The target is the core-binding domain of the tyrosine recombinase XerD from Chlamydia trachomatis, or at least the stretch of it shown here.

Target sequence: LFHKRLIEQFTIFLSVDRGISPLSVQAYCQDVLLFLQRASIEATDRINQESVFLFVEKCHKAKESETTLARRLIALKVFFHFLK

Starting binder, the first baseline: QRRRNRFLAGNGAILEVLEMRERDDALELRLRVIRDGRARGTLSVRVGEDTVTVRPDSSSAMFRAIEREFKVSPYLRASANVLRDAGELEALQ

A model of the two together, with the target as the first chain:
Amino acid sequence: LFHKRLIEQFTIFLSVDRGISPLSVQAYCQDVLLFLQRASIEATDRINQESVFLFVEKCHKAKESETTLARRLIALKVFFHFLK
Amino acid sequence: QRRRNRFLAGNGAILEVLEMRERDDALELRLRVIRDGRARGTLSVRVGEDTVTVRPDSSSAMFRAIEREFKVSPYLRASANVLRDAGELEALQ
């Protein structure tokens, strides 16, 4: 429920404030949702440097390529900008 | 401490975070390079808004490759940048 509300807010930010295409919005939101899930984020104050390390670790354990992880991290950078 | 503060470099080395501190709008990292179960030395990395500066303690081929990854690899560079942004976010809380 926390994830859904936060992703909805991020979707609005990308679509309205940034004017990003629907396909790109979907891709960004999928990467951010994966971050929230893999780093076990249940509140905004749990988004910190430790959660980033945990996310990276989980992505490596899932055997994801460096290219895929870089794309997910780029999405996280946009998401962290939104949270500021 | 049980926390996993590590990156995996493209050459198979593990980059273990020894220190992480925020200074003058940059994130400063001191990393231990581990390869084949042995500590091989350290790297200092400074991540600014648009820059990543790497100072290895060795000129070996392995350390030069890691330095290059921080400058050109999307994965290590993105990891460092995202960590910097997360630290800035924490500071605003």

Every structure and every verdict on binding below comes from computation; nothing has been measured at the bench.

## Trial 1: R3Y/F7Y

What happens when two residues near the binder's start, Arg3 in the opening loop and Phe7 on the first strand, both become tyrosine?

Prediction: the effect is strongly negative, and the baseline stands. Phe7 had packed against the target's Phe53, while Arg3 had no steady partner. With both tyrosines in place, the model finds no placement it trusts, so no new contacts can be read. One inference is that Tyr7 brings a polar hydroxyl to a spot where a purely greasy ring had met Phe53.

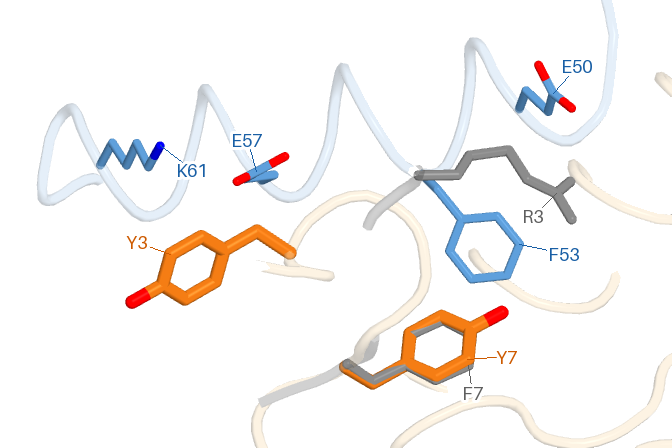
R3Y/F7Y laid onto the earlier design's pose, old side chains gray, new ones orange, and the target's Glu50, Phe53, Glu57 and Lys61 blue. Only one of the repeated predictions is pictured each time, with dashes for its possible hydrogen bonds; some don't hold up in repeat predictions, and the text doesn't count them.

## Trial 2: L83F/L89A/E90D

Three substitutions fall along the binder's second helix: Leu83 to phenylalanine, Leu89 to alanine and Glu90 to aspartate. Can the helix absorb them?

Prediction: this design is expected to be a much weaker binder, so the baseline is kept. Leu83 had packed on the target's Gln49, Val52 and Phe53, with a backbone hydrogen bond to Gln49. Leu89 had covered the target's Leu83 and Lys84, and Glu90 had reached Asn48 and the backbone of Gln49. The new complex is not modelled with confidence. Alanine's small size may leave Leu89's old patch uncovered, but the three changes cannot be separated.

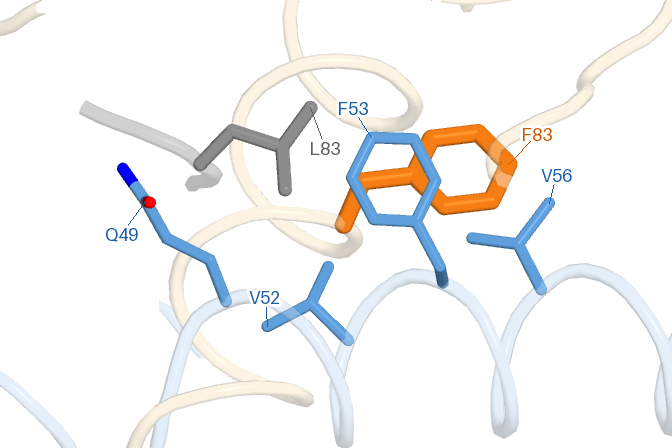
L83F laid onto the earlier design's pose, with the target's Gln49, Val52, Phe53 and Val56.

## Trial 3: R4Y/F7Y/M20K

Now Phe7 becomes tyrosine in different company: Arg4 in the loop also turns to tyrosine, and Met20 on the second strand to lysine. Does the company matter?

Prediction: the combination is harmful, by a wide margin, and the baseline does not move. Phe7 and Met20 had both packed on the target's Phe53, and Met20 also touched Gln49; Arg4 had no steady contact. Again the model cannot settle the complex. A likely contributor is the charge of Lys20, a poor match for the aromatic face of Phe53.

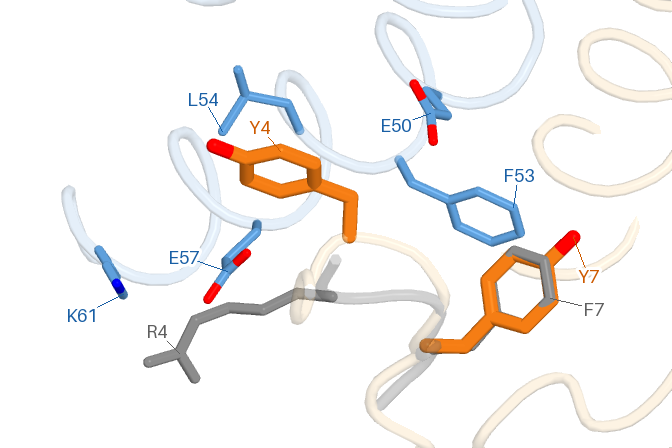
R4Y/F7Y, with the target's Glu50, Phe53, Leu54, Glu57 and Lys61.

## Trial 4: P74A/V82R/E90Q

Back on the second helix, Pro74 becomes alanine, Val82 arginine and Glu90 glutamine. What should we expect of an arginine at position 82?

Prediction: the model makes this design far less likely to bind, and the baseline remains. Val82 had sat among the target's Val52, Leu73, Leu76, Lys77 and Phe80. Pro74 had only grazed Ala70, and Glu90 had held Asn48 and the backbone of Gln49. No reliable arrangement emerges. Placing a long, charged side chain in a mostly greasy setting, beside a lysine, is the plausible fault, though it was not tested alone.

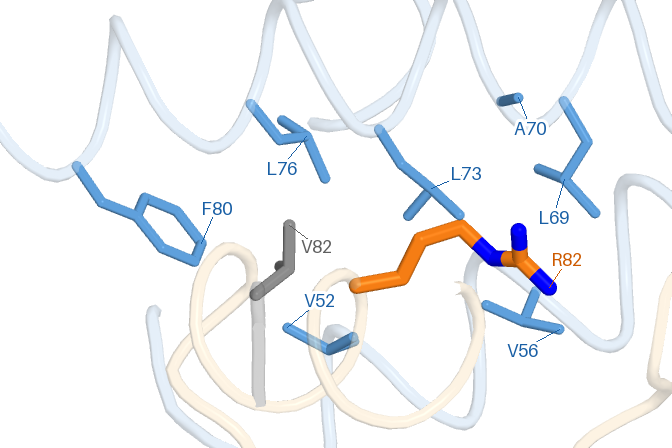
V82R laid onto the earlier design's pose, with the target's Val52, Val56, Leu69, Ala70, Leu73, Leu76 and Phe80.

## Trial 5: R4I/N81E

Arg4 in the loop becomes isoleucine, and Asn81 on the second helix becomes glutamate. Neither original residue has a steady contact with the target. Is there anything to gain?

Prediction: yes, the design is expected to be a stronger binder, and both substitutions enter the baseline. Glu81 now packs on the target's Lys77 and forms a salt bridge with it, while the binder's Asp85 gives up its own salt bridge to that lysine. Opposite charges offer a sensible reason for the new contact. Ile4 still touches nothing, so its share is unknown.

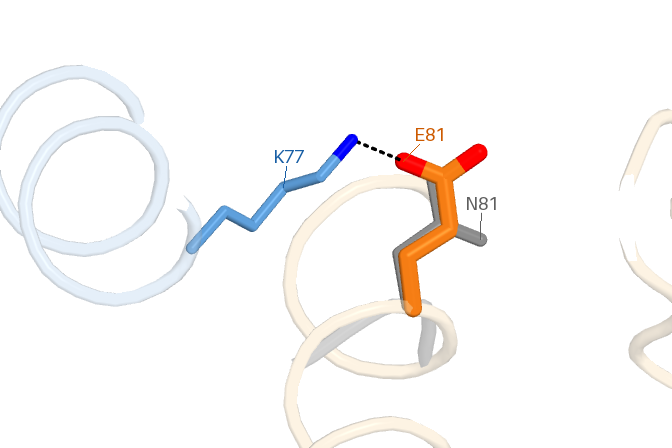
N81E, with the target's Lys77.

## Trial 6: R6L/G87L

Suppose leucine replaces both Arg6, on the first strand, and Gly87, on the second helix. Does more greasy surface help?

Prediction: it is predicted to bind much more weakly, leaving the baseline unchanged. The old contacts were slight: Arg6 brushed the target's Phe53, and Gly87 brushed Gln49. They explain little of so large a drop, and the variant has no dependable pose to consult. Crowding is possible, since leucine is far larger than glycine.

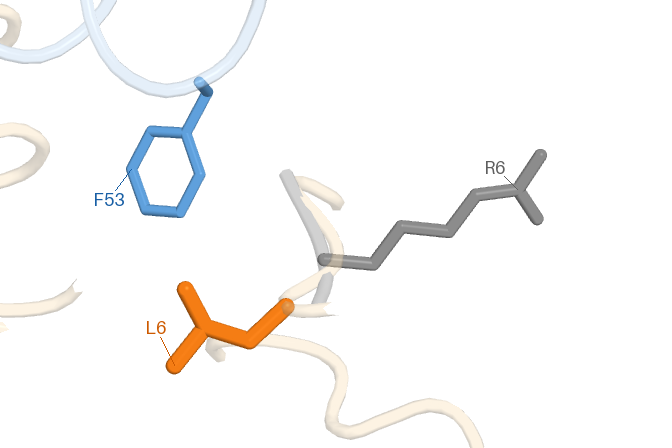
R6L laid onto the earlier design's pose, with the target's Phe53.

## Trial 7: G10A/Y75F/S79Q

Gly10 on the first strand becomes alanine; on the second helix, Tyr75 becomes phenylalanine and Ser79 glutamine. Can Tyr75 spare its hydroxyl?

Prediction: the effect is positive, and all three substitutions join the baseline. Phe75 loses the hydrogen bond and packing to the target's His60, and its contact with Leu73, but keeps Glu66 and Leu69. Gln79 now packs on Leu73, which Ser79 only grazed; its greater length probably helps it reach. Ala10 still just grazes Glu66. Nearby, Arg6 gains Phe53, and Phe7 trades Phe53 for Glu57 and His60, while Asn5 loses Phe53 and Leu8 loses His60. Which substitution matters most is unresolved.

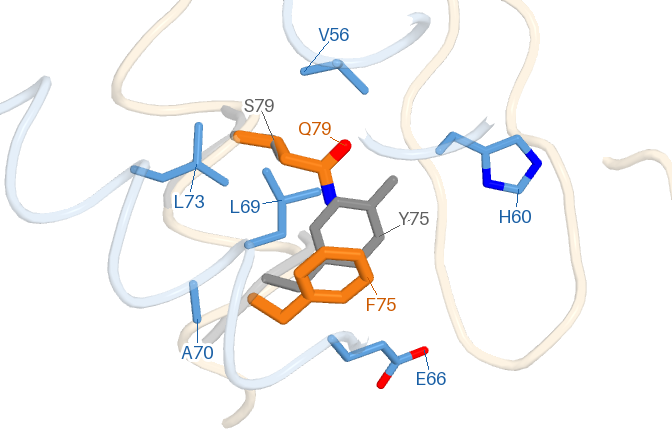
Y75F/S79Q, with the target's Val56, His60, Glu66, Leu69, Ala70 and Leu73.

## Trial 8: R6Y/A86H/G87Q

Arg6 on the first strand becomes tyrosine, while on the second helix Ala86 becomes histidine and Gly87 glutamine. Is there room for three new side chains?

Prediction: the trio is strongly harmful, and the baseline holds. Arg6 had a salt bridge with the target's Glu50 and packed on Phe53. Ala86 had nestled against Asn48, Gln49 and Phe80, with Gly87 just touching Gln49. The model offers no firm replacement for these contacts. Histidine's bulk in alanine's close-packed place is one possible cause.

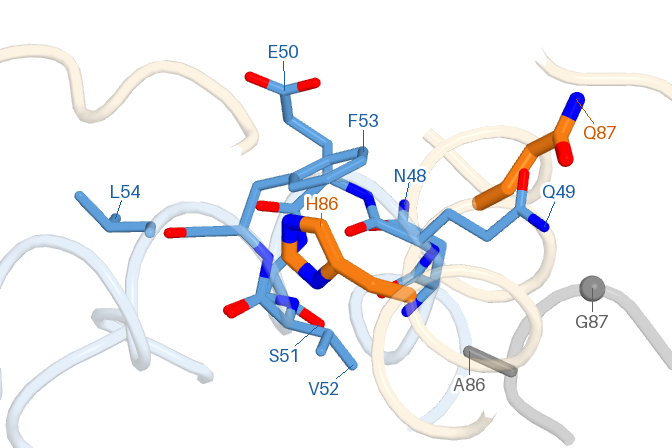
A86H/G87Q laid onto the earlier design's pose, with the target's Asn48, Gln49, Glu50, Ser51, Val52, Phe53 and Leu54.

## Trial 9: V17P/F75S/G87P

Two prolines arrive, replacing Val17 on the second strand and Gly87 on the second helix, and Phe75 on that helix becomes serine. Can hydrogen bonds stand in for an aromatic ring?

Prediction: this design is expected to be a far weaker binder, so the baseline carries on. Yet Ser75 hydrogen-bonds to the target's Glu66 through both backbone and side chain, and packs on Glu66, Leu69 and Ala70. Pro17 keeps Phe53, and Pro87 gains Ile47 and Phe80. Phe7 loses Glu57 and His60, and Ala86 loses Asn48. Serine's small size may matter, but the contacts alone do not settle it.

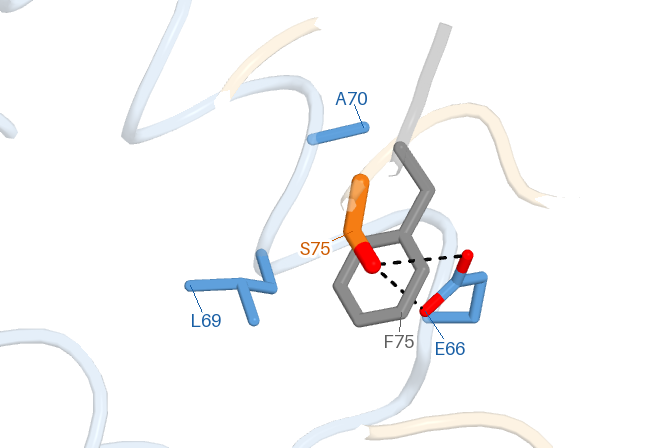
F75S, with the target's Glu66, Leu69 and Ala70.

## Trial 10: F75N/L83E

On the second helix, Phe75 becomes asparagine and Leu83 becomes glutamate. Would more polar side chains serve better here?

Prediction: no, the model rates this design much less likely to bind, and the baseline stays. Asn75 does hydrogen-bond to the target's Glu66, at both its backbone and its side chain, and packs on Leu69, Ala70 and Leu73. Glu83, however, retains only Val52, losing Gln49 and Phe53. The binder shifts, and Phe7 and Val17 lose their contacts. A negative charge in Leu83's greasy setting is a reasonable suspect.

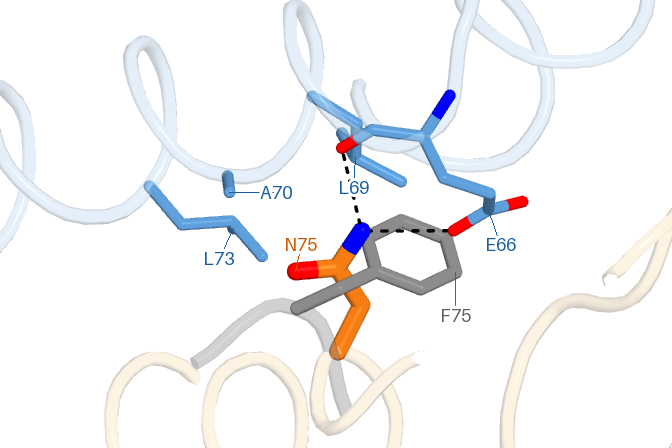
F75N, with the target's Glu66, Leu69, Ala70 and Leu73.

## Trial 11: V17I/Q93R

Val17 on the second strand grows slightly into isoleucine, and Gln93 at the binder's tail becomes arginine. Do longer side chains earn their place?

Prediction: the effect is strongly negative, and the baseline is retained. This is puzzling, because Ile17 still packs on the target's Phe53, and Arg93 keeps Asp45 while its side chain adds hydrogen bonds to the backbone of Thr44, Asp45 and Ile47. Phe75 even gains Leu73. The contacts do not explain the loss.

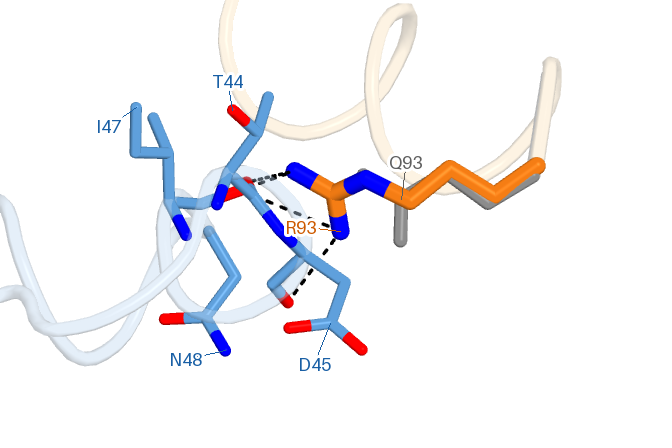
Q93R, with the target's Thr44, Asp45, Ile47 and Asn48.

## Trial 12: A78F/E88Q/L89D

Three positions on the second helix change: Ala78 to phenylalanine, Glu88 to glutamine and Leu89 to aspartate. What becomes of the helix's grip?

Prediction: it is predicted to bind far more weakly, and the baseline is untouched. Phe78 swaps the target's Leu73 for Ala70. Gln88 loses the salt bridge to Lys84, as a neutral side chain must. Asp89 loses Phe80, Leu83 and Lys84. The binder shifts, Glu90 lets go of Asn48 and Gln49, and the binder's Leu83 no longer packs on Gln49. No single substitution can be blamed.

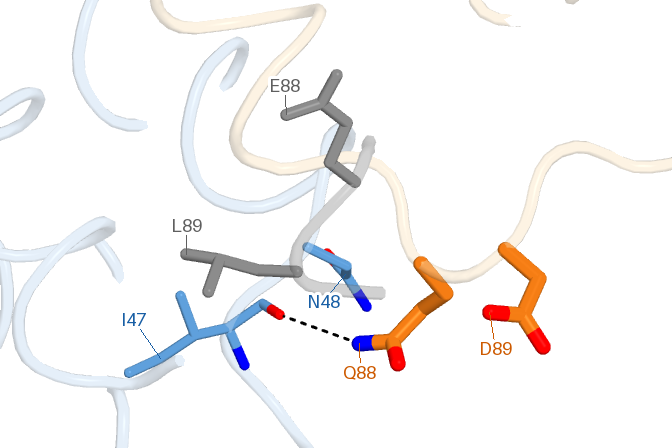
E88Q/L89D, with the old binder laid onto the new pose and the target's Ile47 and Asn48.

## Trial 13: Q79L/D85R

Still on the second helix, Gln79 becomes leucine and Asp85 becomes arginine, reversing a charge. Does the target tolerate the reversal?

Prediction: the pair is harmful, though the drop is smaller than in the designs ranked far below their baselines; the baseline persists. Leu79 keeps the target's Leu73. Arg85 keeps Phe80 and adds Lys77, where two positive charges now sit close, a likely source of strain. Leu8 gains Phe53, Ala9 gains His60 and Phe75 gains Val56, while Phe7 loses His60.

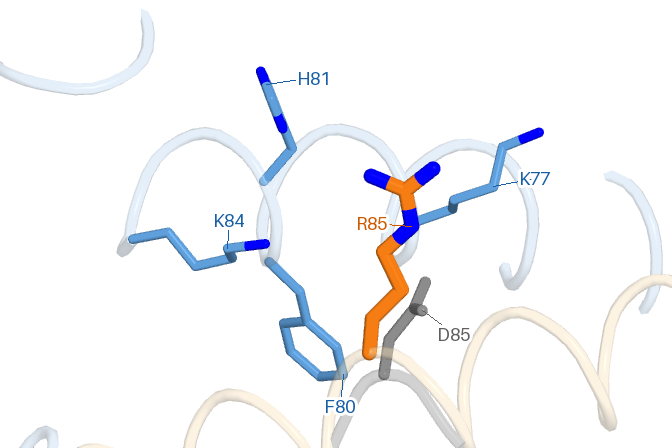
D85R, with the target's Lys77, Phe80, His81 and Lys84.

## Trial 14: T53E/F75Y

Thr53 on the fifth strand becomes glutamate, and Phe75 on the second helix returns to tyrosine. Does restoring the hydroxyl undo an earlier gain?

Prediction: no, this design is expected to be a stronger binder, and both substitutions pass into the baseline. Tyr75 packs on the target's Glu66 and Leu69, just as Phe75 did. Glu53 touches nothing. Elsewhere, Arg3 gains a salt bridge with Glu57, although it also sits near the like-charged Lys61. The source of the gain remains unclear: position 75 has now changed in both directions within improved designs.

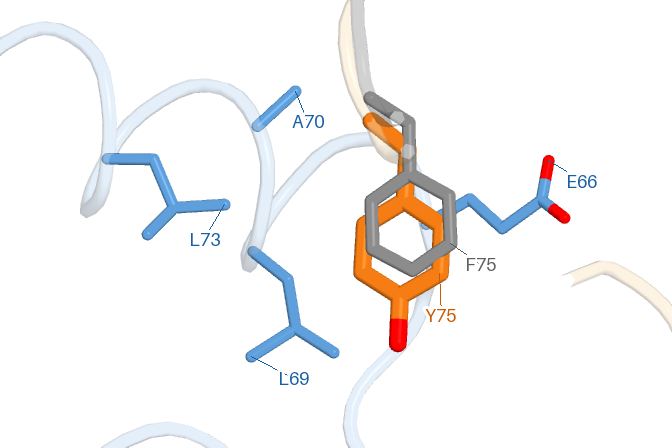
F75Y, with the target's Glu66, Leu69, Ala70 and Leu73.

## Trial 15: N11D/L29M

Asn11, in a loop, becomes aspartate, and Leu29, on the third strand, becomes methionine. Could changes this modest matter?

Prediction: the model says they are very harmful together, and the baseline stands. Asp11 only grazes the target's Glu66, as Asn11 did, and position 29 has no contact before or after. Arg6 loses Phe53 and Phe7 loses Glu57, while Asn5 gains Phe53, Leu8 gains His60 and Arg3 gains Leu54. Asp11 does bring a negative charge near Glu66, which may contribute.

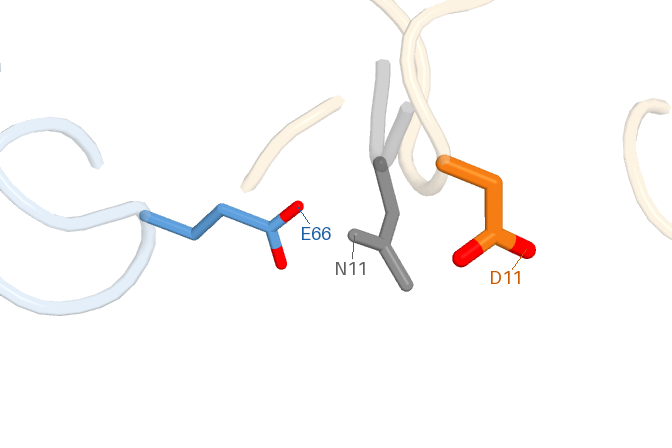
N11D, with the target's Glu66.

## Trial 16: I4R/S44D

Ile4 in the opening loop reverts to arginine, and Ser44 on the fourth strand becomes aspartate. Neither position touches the target. Should the result be neutral?

Prediction: far from it, as the design is much less likely to bind, by the model, and the baseline is kept. Both new side chains also lack steady contacts. Yet Arg3 loses its salt bridge with the target's Glu57, and Phe7 loses that same residue, while Asn5 gains Gln49 and Leu8 gains His60. Why distant substitutions should cost so much is not evident from the contacts.

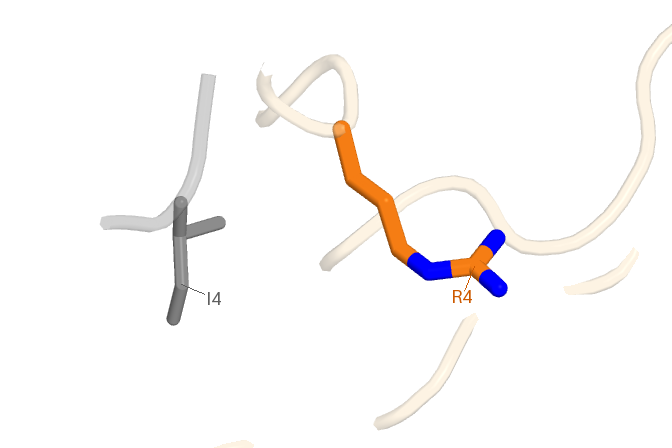
I4R, with the old binder laid onto the new pose and no target residue close enough to be drawn.

## Trial 17: E69R/L83M

Glu69 on the first helix becomes arginine, and Leu83 on the second becomes methionine. Is methionine a fair substitute for leucine?

Prediction: the design is expected to bind far more weakly, so the baseline remains. Met83 preserves every contact of Leu83: the backbone hydrogen bond to the target's Gln49 and the packing on Gln49, Val52 and Phe53. Arg69 touches nothing. Tyr75 gains Leu73, but Arg6 loses Phe53 and Phe7 loses Glu57 and His60. The contacts at the changed positions give no reason for the drop.

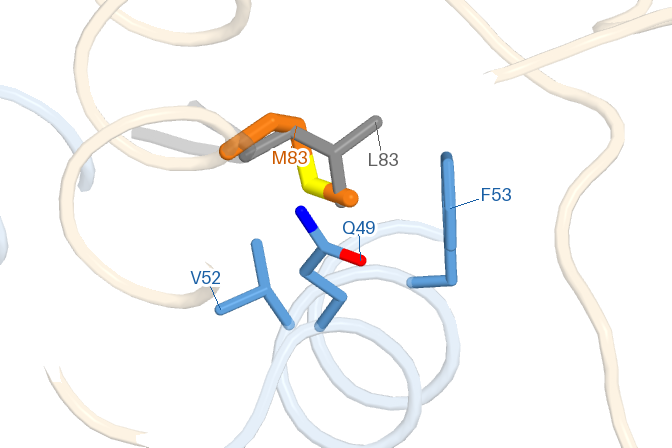
L83M, with the target's Gln49, Val52 and Phe53.

## The overall best

The best design is the baseline set by T53E/F75Y. It differs from the start by R4I/G10A/T53E/S79Q/N81E, with Tyr75 back as it began, and is predicted to be a far stronger binder than the start.

Final binder: QRRINRFLAANGAILEVLEMRERDDALELRLRVIRDGRARGTLSVRVGEDTVEVRPDSSSAMFRAIEREFKVSPYLRAQAEVLRDAGELEALQ

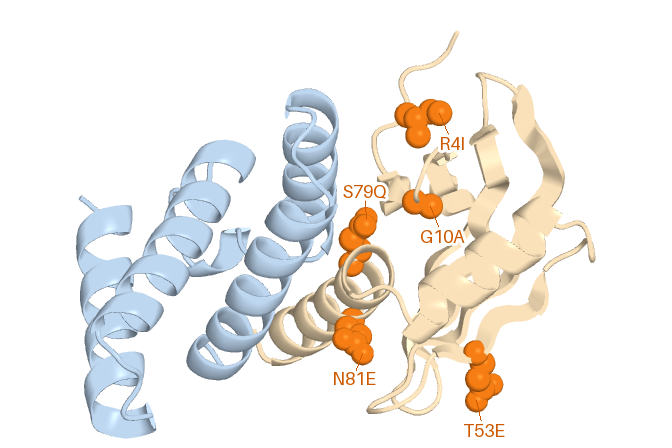
The whole final complex, target pale blue and binder pale orange, with the side chains that differ from the start as orange spheres.

## What this target wants from a binder

The predictions favor a second helix with a greasy face. Val82 and Leu83 cover the target's Val52, Phe53, Leu73, Leu76 and Phe80, and Leu89 covers its Leu83. Arginine at 82, and phenylalanine, glutamate or methionine at 83, all appear in far weaker designs, always in company. Small residues look safest at 78, 86 and 87.

Position 75 favors an aromatic ring: phenylalanine and tyrosine both appear in improved designs, serine and asparagine only in poor ones, despite their hydrogen bonds to Glu66.

Acids suit the target's lysines. Glu81 or Asp85 can pair with Lys77, with Asp85 doing so in the final model, and Glu88 pairs with Lys84. Avoid positive charge at 85.

On the strands, Arg6, Val17 and Met20 meet Phe53, while Phe7 meets Glu57 and His60. Every change tried at these four positions came with a large predicted loss, though never alone. Arg3 adds a salt bridge to Glu57.

Finally, be wary of counting contacts. Extra hydrogen bonds did not rescue designs, and substitutions that never touch the target accompanied large predicted losses.